The binder covered a surface of a PWWP domain-containing protein from Euteleostomi that ran from a cluster of aromatic side chains across neighboring strands bearing both hydrophobic and charged groups. Every structure, and every gain or loss in binding, was a computed prediction that no experiment checked.

Target sequence: SSHSECSSTETFDLPPPGDPPSSSSAPPPAPPSSFSVFSKSVSKCLLPDGRTVCVGDIVWAKIYGFPWWPARVLGITVARRGDTGLAVRQEARVSWFGSPTTSFLPLAQLSPFLETFQSRFDKKRKGPYRRAIAEAASAAKQLTPEVRALLTQFET

Starting binder sequence: GEEEEEERLRRRIRRLARRLVRIKVRIERLLADPGVSDESKEELEMMLREMGAMFNMLKIGEPSREIVRVLRRYIRRLRRKIAEIEAQ

Predicted starting complex, target first:
């Protein structure tokens, strides 16, 4: 946490990146005012609402102009600035239900599938959405009574 | 009739998708520009991810007037954001 961020204060003990790179700075000199970004795969992370998302979870995912759409989390990546350690990108690779495609989305655009089903589910949508919902519900394995009831009403 | 309207919508969507591809190229050029700030590069990276997801969602749905409206608004939003970054 902040003590880890205080370890970036210890970077003052590191060799100045610009000096010893008299030879090494030639090949990979840091651009002026530019910073390296390092990515790390994690198995779980917090969503903005405080709930945890894990690799393998089924989620709602929001894309501009489309309804919240069900997807499975295939991986989670946190990208951090090397100079500050601050996360500049927290994203998931998701597999869309109803399609053989995958996308990268910020964690902020995800919502837990079963826990937020009532608020995210659009019972008025049909066609490919219906197929995607059916696939996600089948994959969820353990539906709550509330979700099961909503899905029953969703039938033709 | 219905078949002709659907084909017209497909042509509109295809045209709009080509505009998105051109926008993608502009974003990639800005990402390679050392004069663009780290904060702006992060915004541009997120825009590329969003565009990729938009393309994938377009593959799922049927053509519709709603999708055409969404794409037009999305393109305007992207162009505005890019213009703001280019003005820096």
């Amino acid at each position: 946490s902040s003590h880890s961020e205080c370890s970036s204060t210890e970077t003052f003990d590191l060799p100045p990146p610009g000096d010893p790179p008299s030879s090494s700075s030639a090949p990979p000199p840091a651009p002026p005012s530019s910073f390296s970004v390092f990515s790390k795969s994690v198995s779980k992370c917090l969503l903005p609402d405080g709930r945890t998302v894990c690799v393998g979870d089924i989620v709602w995912a929001k894309i501009y102009g489309f309804p919240w759409w069900p997807a499975r989390v295939l991986g989670i990546t946190v990208a951090r600035r090397g100079d500050t350690g601050l996360a500049v990108r927290q994203e998931a690779r998701v597999s869309w239900f109803g399609s053989p495609t995958t996308s990268f989305l910020p964690l902020a655009q995800l919502s837990p599938f079963l826990e937020t089903f009532q608020s995210r589910f659009d019972k008025k949508r049909k066609g490919p959405y219906r197929r995607a919902i059916a696939e996600a519900a089948s994959a969820a394995k353990q539906l709550t009574p509330e979700v099961r009831a909503l899905l029953t009403q969703f039938e033709t | 009739g219905e078949e002709e309207e659907e084909e017209r919508l497909r042509r509109r969507i295809r045209r709009l998708a080509r505009r998105l591809v051109r926008i993608k190229v502009r974003i990639e050029r800005l990402l390679a520009d050392p004069g663009v700030s780290d904060e702006s590069k992060e915004e541009l990276e997120m825009m590329l991810r969003e565009m990729g997801a938009m393309f994938n969602m377009l593959k799922i749905g049927e053509p519709s007037r709603e999708i055409v409206r969404v794409l037009r608004r999305y393109i305007r939003r992207l162009r505005r954001k890019i213009a703001e970054i280019e003005a820096q």

The binder's second helix made most of the starting contacts. Its M57 lay among target I63, F66, W69 and W96, its N56 hydrogen-bonded to a strand, and its E42 and R49 formed salt bridges with target R89 and E91, respectively. The third helix rested against the target loop carrying Y64 and G65.

The first candidate combined M46->V, M54->H, G61->S and R73->D, and was a better predicted binder than the start. In the second helix, H54 kept methionine's contact with target F66, added I63 and hydrogen-bonded to the Y64 backbone. Binder S61, in the following loop, also reached F66, while V46 and D73 only grazed the target. The binder shifted, bringing its E39 against target F35 and separating its E66 and Y74 from target R125 and Y64. A closer fit around F66 may have outweighed those losses, though no swap was isolated. All four were carried forward in the incumbent, the best design so far.

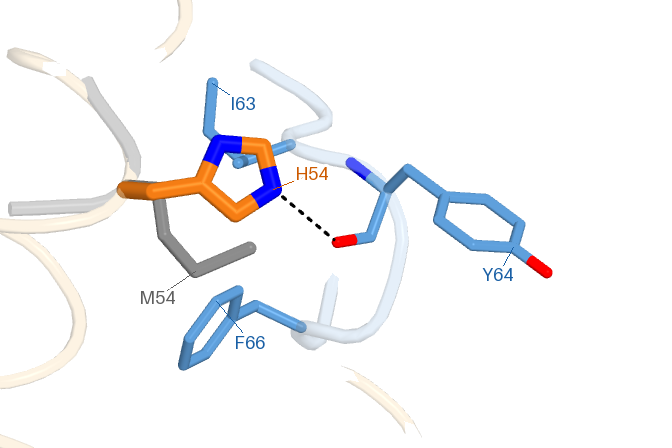
M54->H beside target I63, Y64 and F66, with the old side chain gray, the new one orange and target residues blue. These views use one predicted model apiece and draw its polar contacts as dashes; the text goes by what most predictions agree on, which may be fewer bonds.

D38->N, early in the second helix, was predicted to be neutral and was not kept. Asparagine lay against target F35 as aspartate had, suggesting that this contact did not need a negative charge.

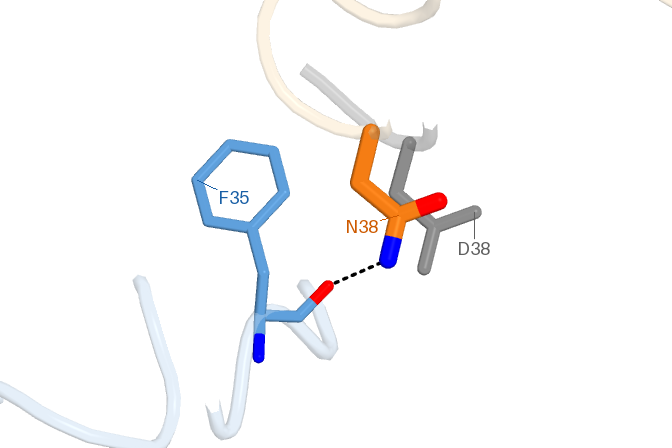
D38->N beside target F35.

R49->H, midway along that helix, scored about level with the incumbent, which stayed. Although the binder shifted, histidine still touched target E91 and F104, with a hydrogen bond to E91 replacing the salt bridge. Removing a positive charge near target R89 may have offset the lost ion pair.

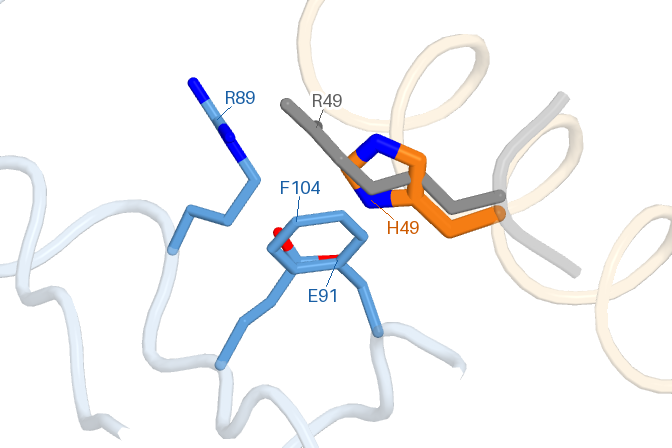
R49->H with target R89, E91 and F104.

A candidate carrying D38->T, E42->K, A53->V and N56->L scored far below the incumbent and was dropped. T38 lost target F35, and K42 lost both V37 and the salt bridge to R89, which a lysine would tend to repel. V53 still met target I63. L56 touched target W96 and T101 but could not replace asparagine's hydrogen bonds to S103 and the T102 backbone. Binder E39 and R49 also lost packing. The missing polar bonds were plausible causes, but their effects could not be separated.

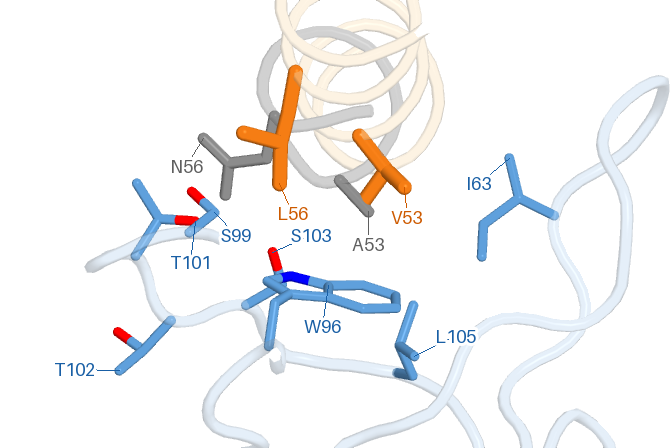
N56->L and A53->V among target I63, W96, T101, T102 and S103.

With L58->F, late in the second helix, the design was a poorer predicted binder, so leucine stayed. Both side chains touched target F66, and the contacts did not explain the decline. A larger, rigid ring may simply have fitted less well.

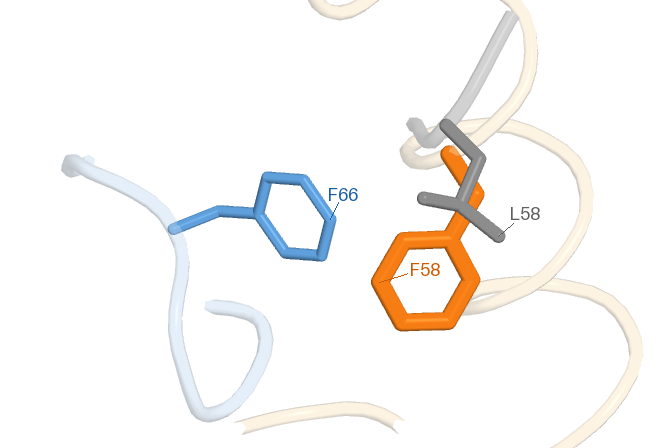
L58->F beside target F66.

E42->F was predicted to be beneficial and entered the incumbent. Glutamate had touched target V37 and paired with R89. Phenylalanine gave up the salt bridge but spread across target F35, V37, A79, V88 and R89. This patch was largely nonpolar, and covering it probably repaid the loss of an ion pair that had to compete with water.

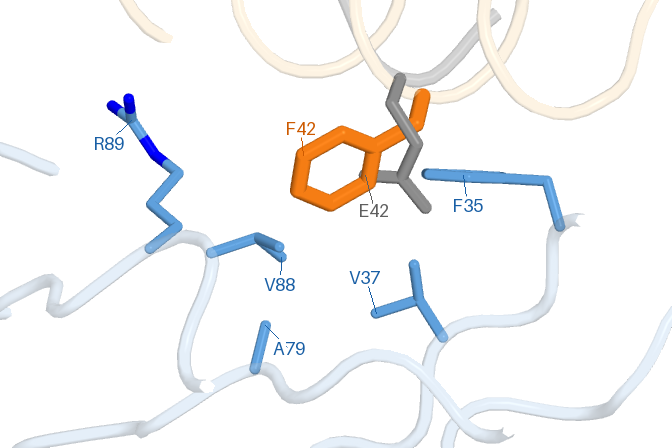
E42->F with target F35, V37, A79, V88 and R89.

At the same position, F42->L scored about the same as the new incumbent and was not adopted. Leucine held target F35, V37 and V88 but not A79 or R89. Elsewhere, binder V46 left target R89, while binder D38 gained contact with S34 and hydrogen bonds to the S33 and F35 backbones. A smaller hydrophobic side chain apparently sufficed, perhaps helped by those bonds.

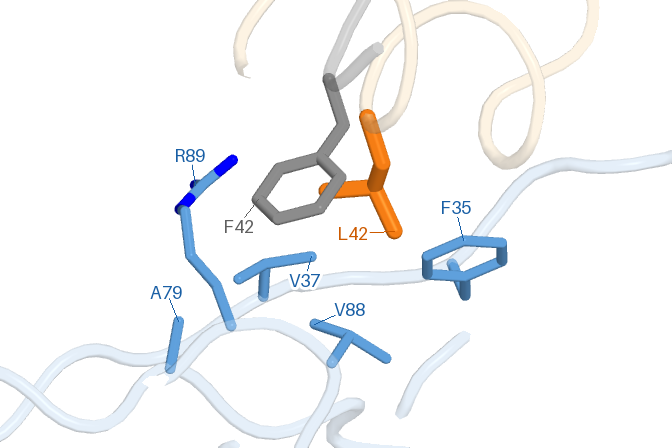
F42->L with target F35, V37, A79, V88 and R89.

E39->Q, in the second helix, made neither a better nor a poorer predicted binder, and glutamate remained. The similarly shaped glutamine still leaned on target F35. The binder moved and its H54 lost the hydrogen bond to the target Y64 backbone, at no evident net cost.

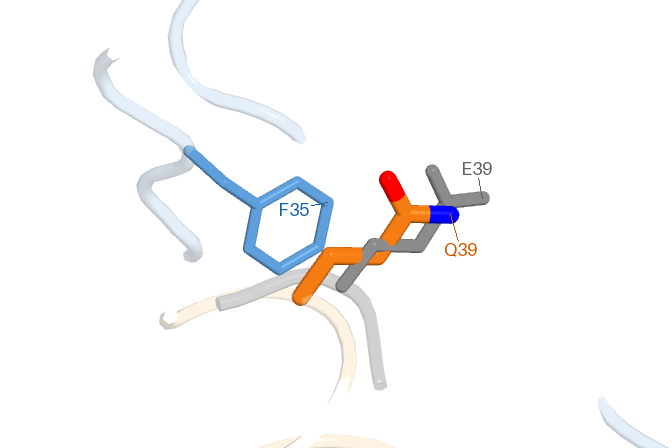
E39->Q beside target F35.

R49->I was predicted to be strongly deleterious and was discarded. Isoleucine retained target F104 but lost E91, and as the binder shifted, its F42 came away from target A79 and V88. Since histidine had been tolerated earlier, the likely requirement was a polar group able to reach E91, with or without a full charge.

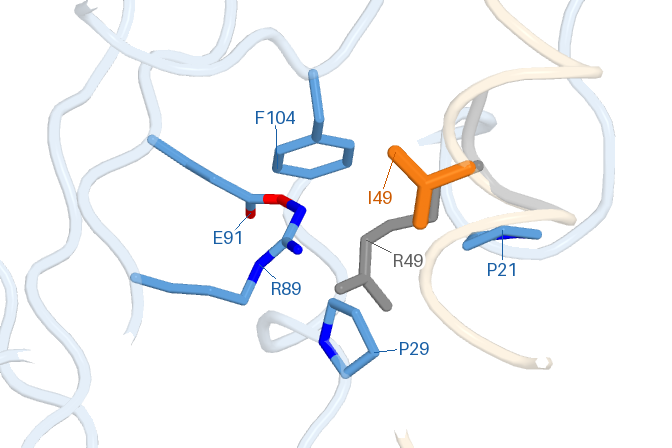
R49->I with target R89, E91 and F104, the old binder overlaid on the new pose.

Together, R49->Q, M57->F, I60->F and E66->Q gave a far poorer predicted binder, and none was kept. Q49 only brushed target E91, F104 and their neighbors. F57 kept just F66 from methionine's pocket, F60 lost target W69 and S99, and Q66 in the third helix lost a faint contact with target G65. The repositioned binder also shed contacts at its F42, S61 and V70. Bulkier rings may have dislodged the helix, but the weakened contact at position 49 could also have contributed.

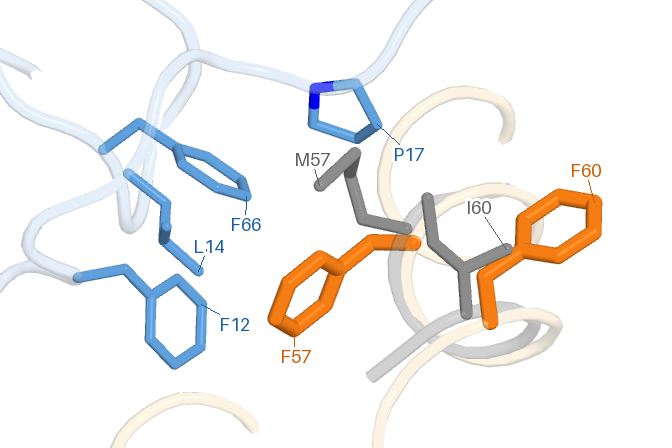
M57->F and I60->F with target F12, L14, P17 and F66, the old binder overlaid on the new pose.

The combination of V46->E, G52->L, M57->F and I60->T, all in the second helix, scored far below the incumbent and was set aside. E46 formed a salt bridge with target R89, L52 found no stable partner, and F57 touched the same residues as methionine. T60 hydrogen-bonded to target S99 and met P100 but left W69. The binder shifted, gaining backbone hydrogen bonds while its D38, F42 and R49 lost target F35, A79 and F104, respectively. New polar bonds apparently failed to make up for disturbed nonpolar packing, although no single swap could be blamed.

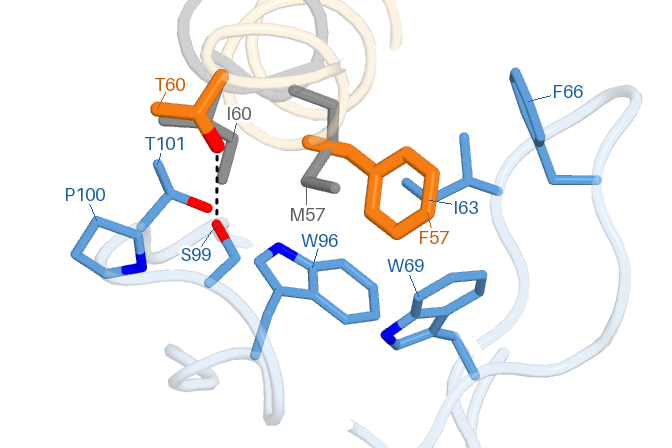
M57->F and I60->T with target I63, F66, W69, W96, S99 and P100, the old binder overlaid on the new pose.

V70->G, in the third helix, scored above the incumbent and was carried forward. Valine had rested on target Y64 and G65, which glycine hardly reached. Binder D73 now settled against Y64 and binder E39 formed a salt bridge with target R81, while H54 lost its hydrogen bond to the Y64 backbone. Glycine usually destabilizes a helix, but removing the branched side chain may have let neighboring residues fit better.

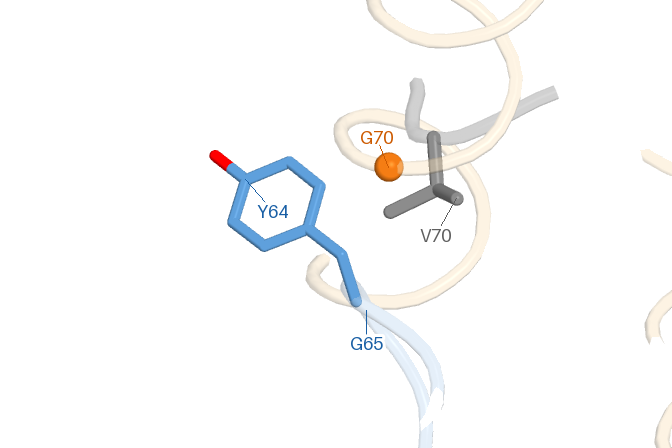
V70->G beside target Y64 and G65.

E39->L was predicted to be neutral, leaving the incumbent in place. Leucine preserved the contact with target F35 but gave up the salt bridge to R81. As glutamine had also been tolerated, touching F35 seemed to matter more here than charge.

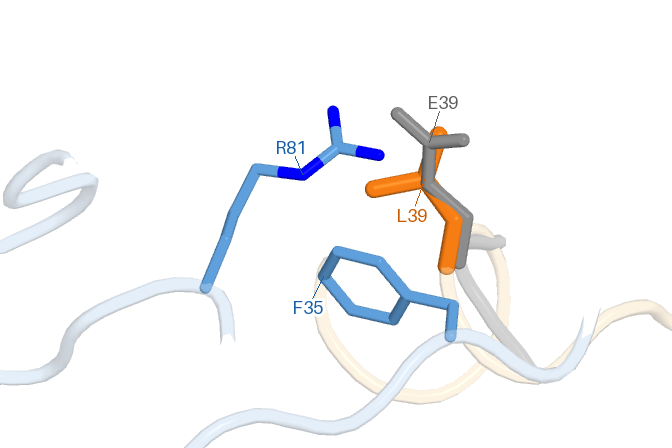
E39->L with target F35 and R81.

The candidate with M57->F, S64->E, R69->F and G70->Q was a much poorer predicted binder and was rejected. F57 retained methionine's partners, and E64, in the binder's loop, gained a salt bridge to target R125. In the third helix, F69 lost arginine's hydrogen bond to target Y64, while Q70 made its own and pressed against Y64 and G65. The contacts alone did not explain so large a drop. A rigid ring at 57 or restored bulk at 70 may have strained the fit.

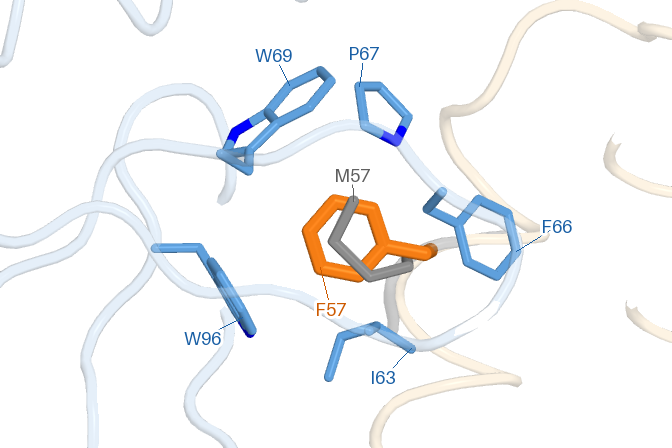
M57->F among target I63, F66, P67, W69 and W96.

R77->D, farther along the third helix, scored on a par with the incumbent and was not retained. Arginine had only skimmed target Y64 and aspartate made no lasting contact, so the charge reversal probably lay too far out to matter.

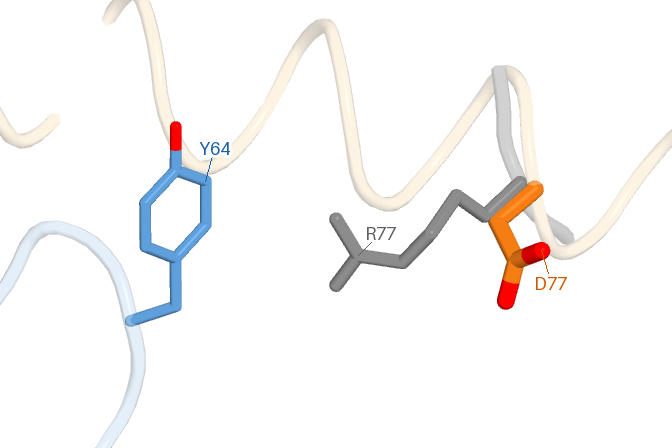
R77->D near target Y64.

The best design overall carried E42->F, M46->V, M54->H, G61->S, V70->G and R73->D. It was a far better predicted binder than the start, with a confidently modelled interface.

Final binder sequence: GEEEEEERLRRRIRRLARRLVRIKVRIERLLADPGVSDESKFELEVMLREMGAHFNMLKISEPSREIVRGLRDYIRRLRRKIAEIEAQ

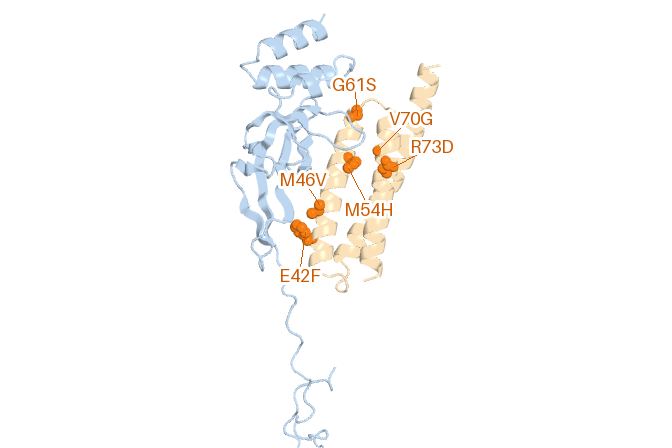
The final complex, with the target pale blue, the binder pale orange and side chains that differ from the start shown as orange spheres.

The predictions favored a second helix with hydrophobic anchors toward both ends and polar contacts between them. Binder position 42 suited phenylalanine or leucine over target F35, V37 and V88, and position 49 suited arginine or histidine, bonding to target E91 while touching F104. The best design kept binder N56 hydrogen-bonded to the target strand, with M57, L58 and I60 against the aromatic cluster, joined by H54 and S61, whose benefit was never isolated. In the third helix, glycine was favored at 70, with binder R69 and D73 bonding to target Y64. Binder positions 38, 39 and 77 tolerated the single swaps tried. The predictions argued against isoleucine at 49 and phenylalanine at 58. Less certainly, because these came only in combinations, they also argued against lysine at 42, phenylalanine at 57, and replacing N56 or I60.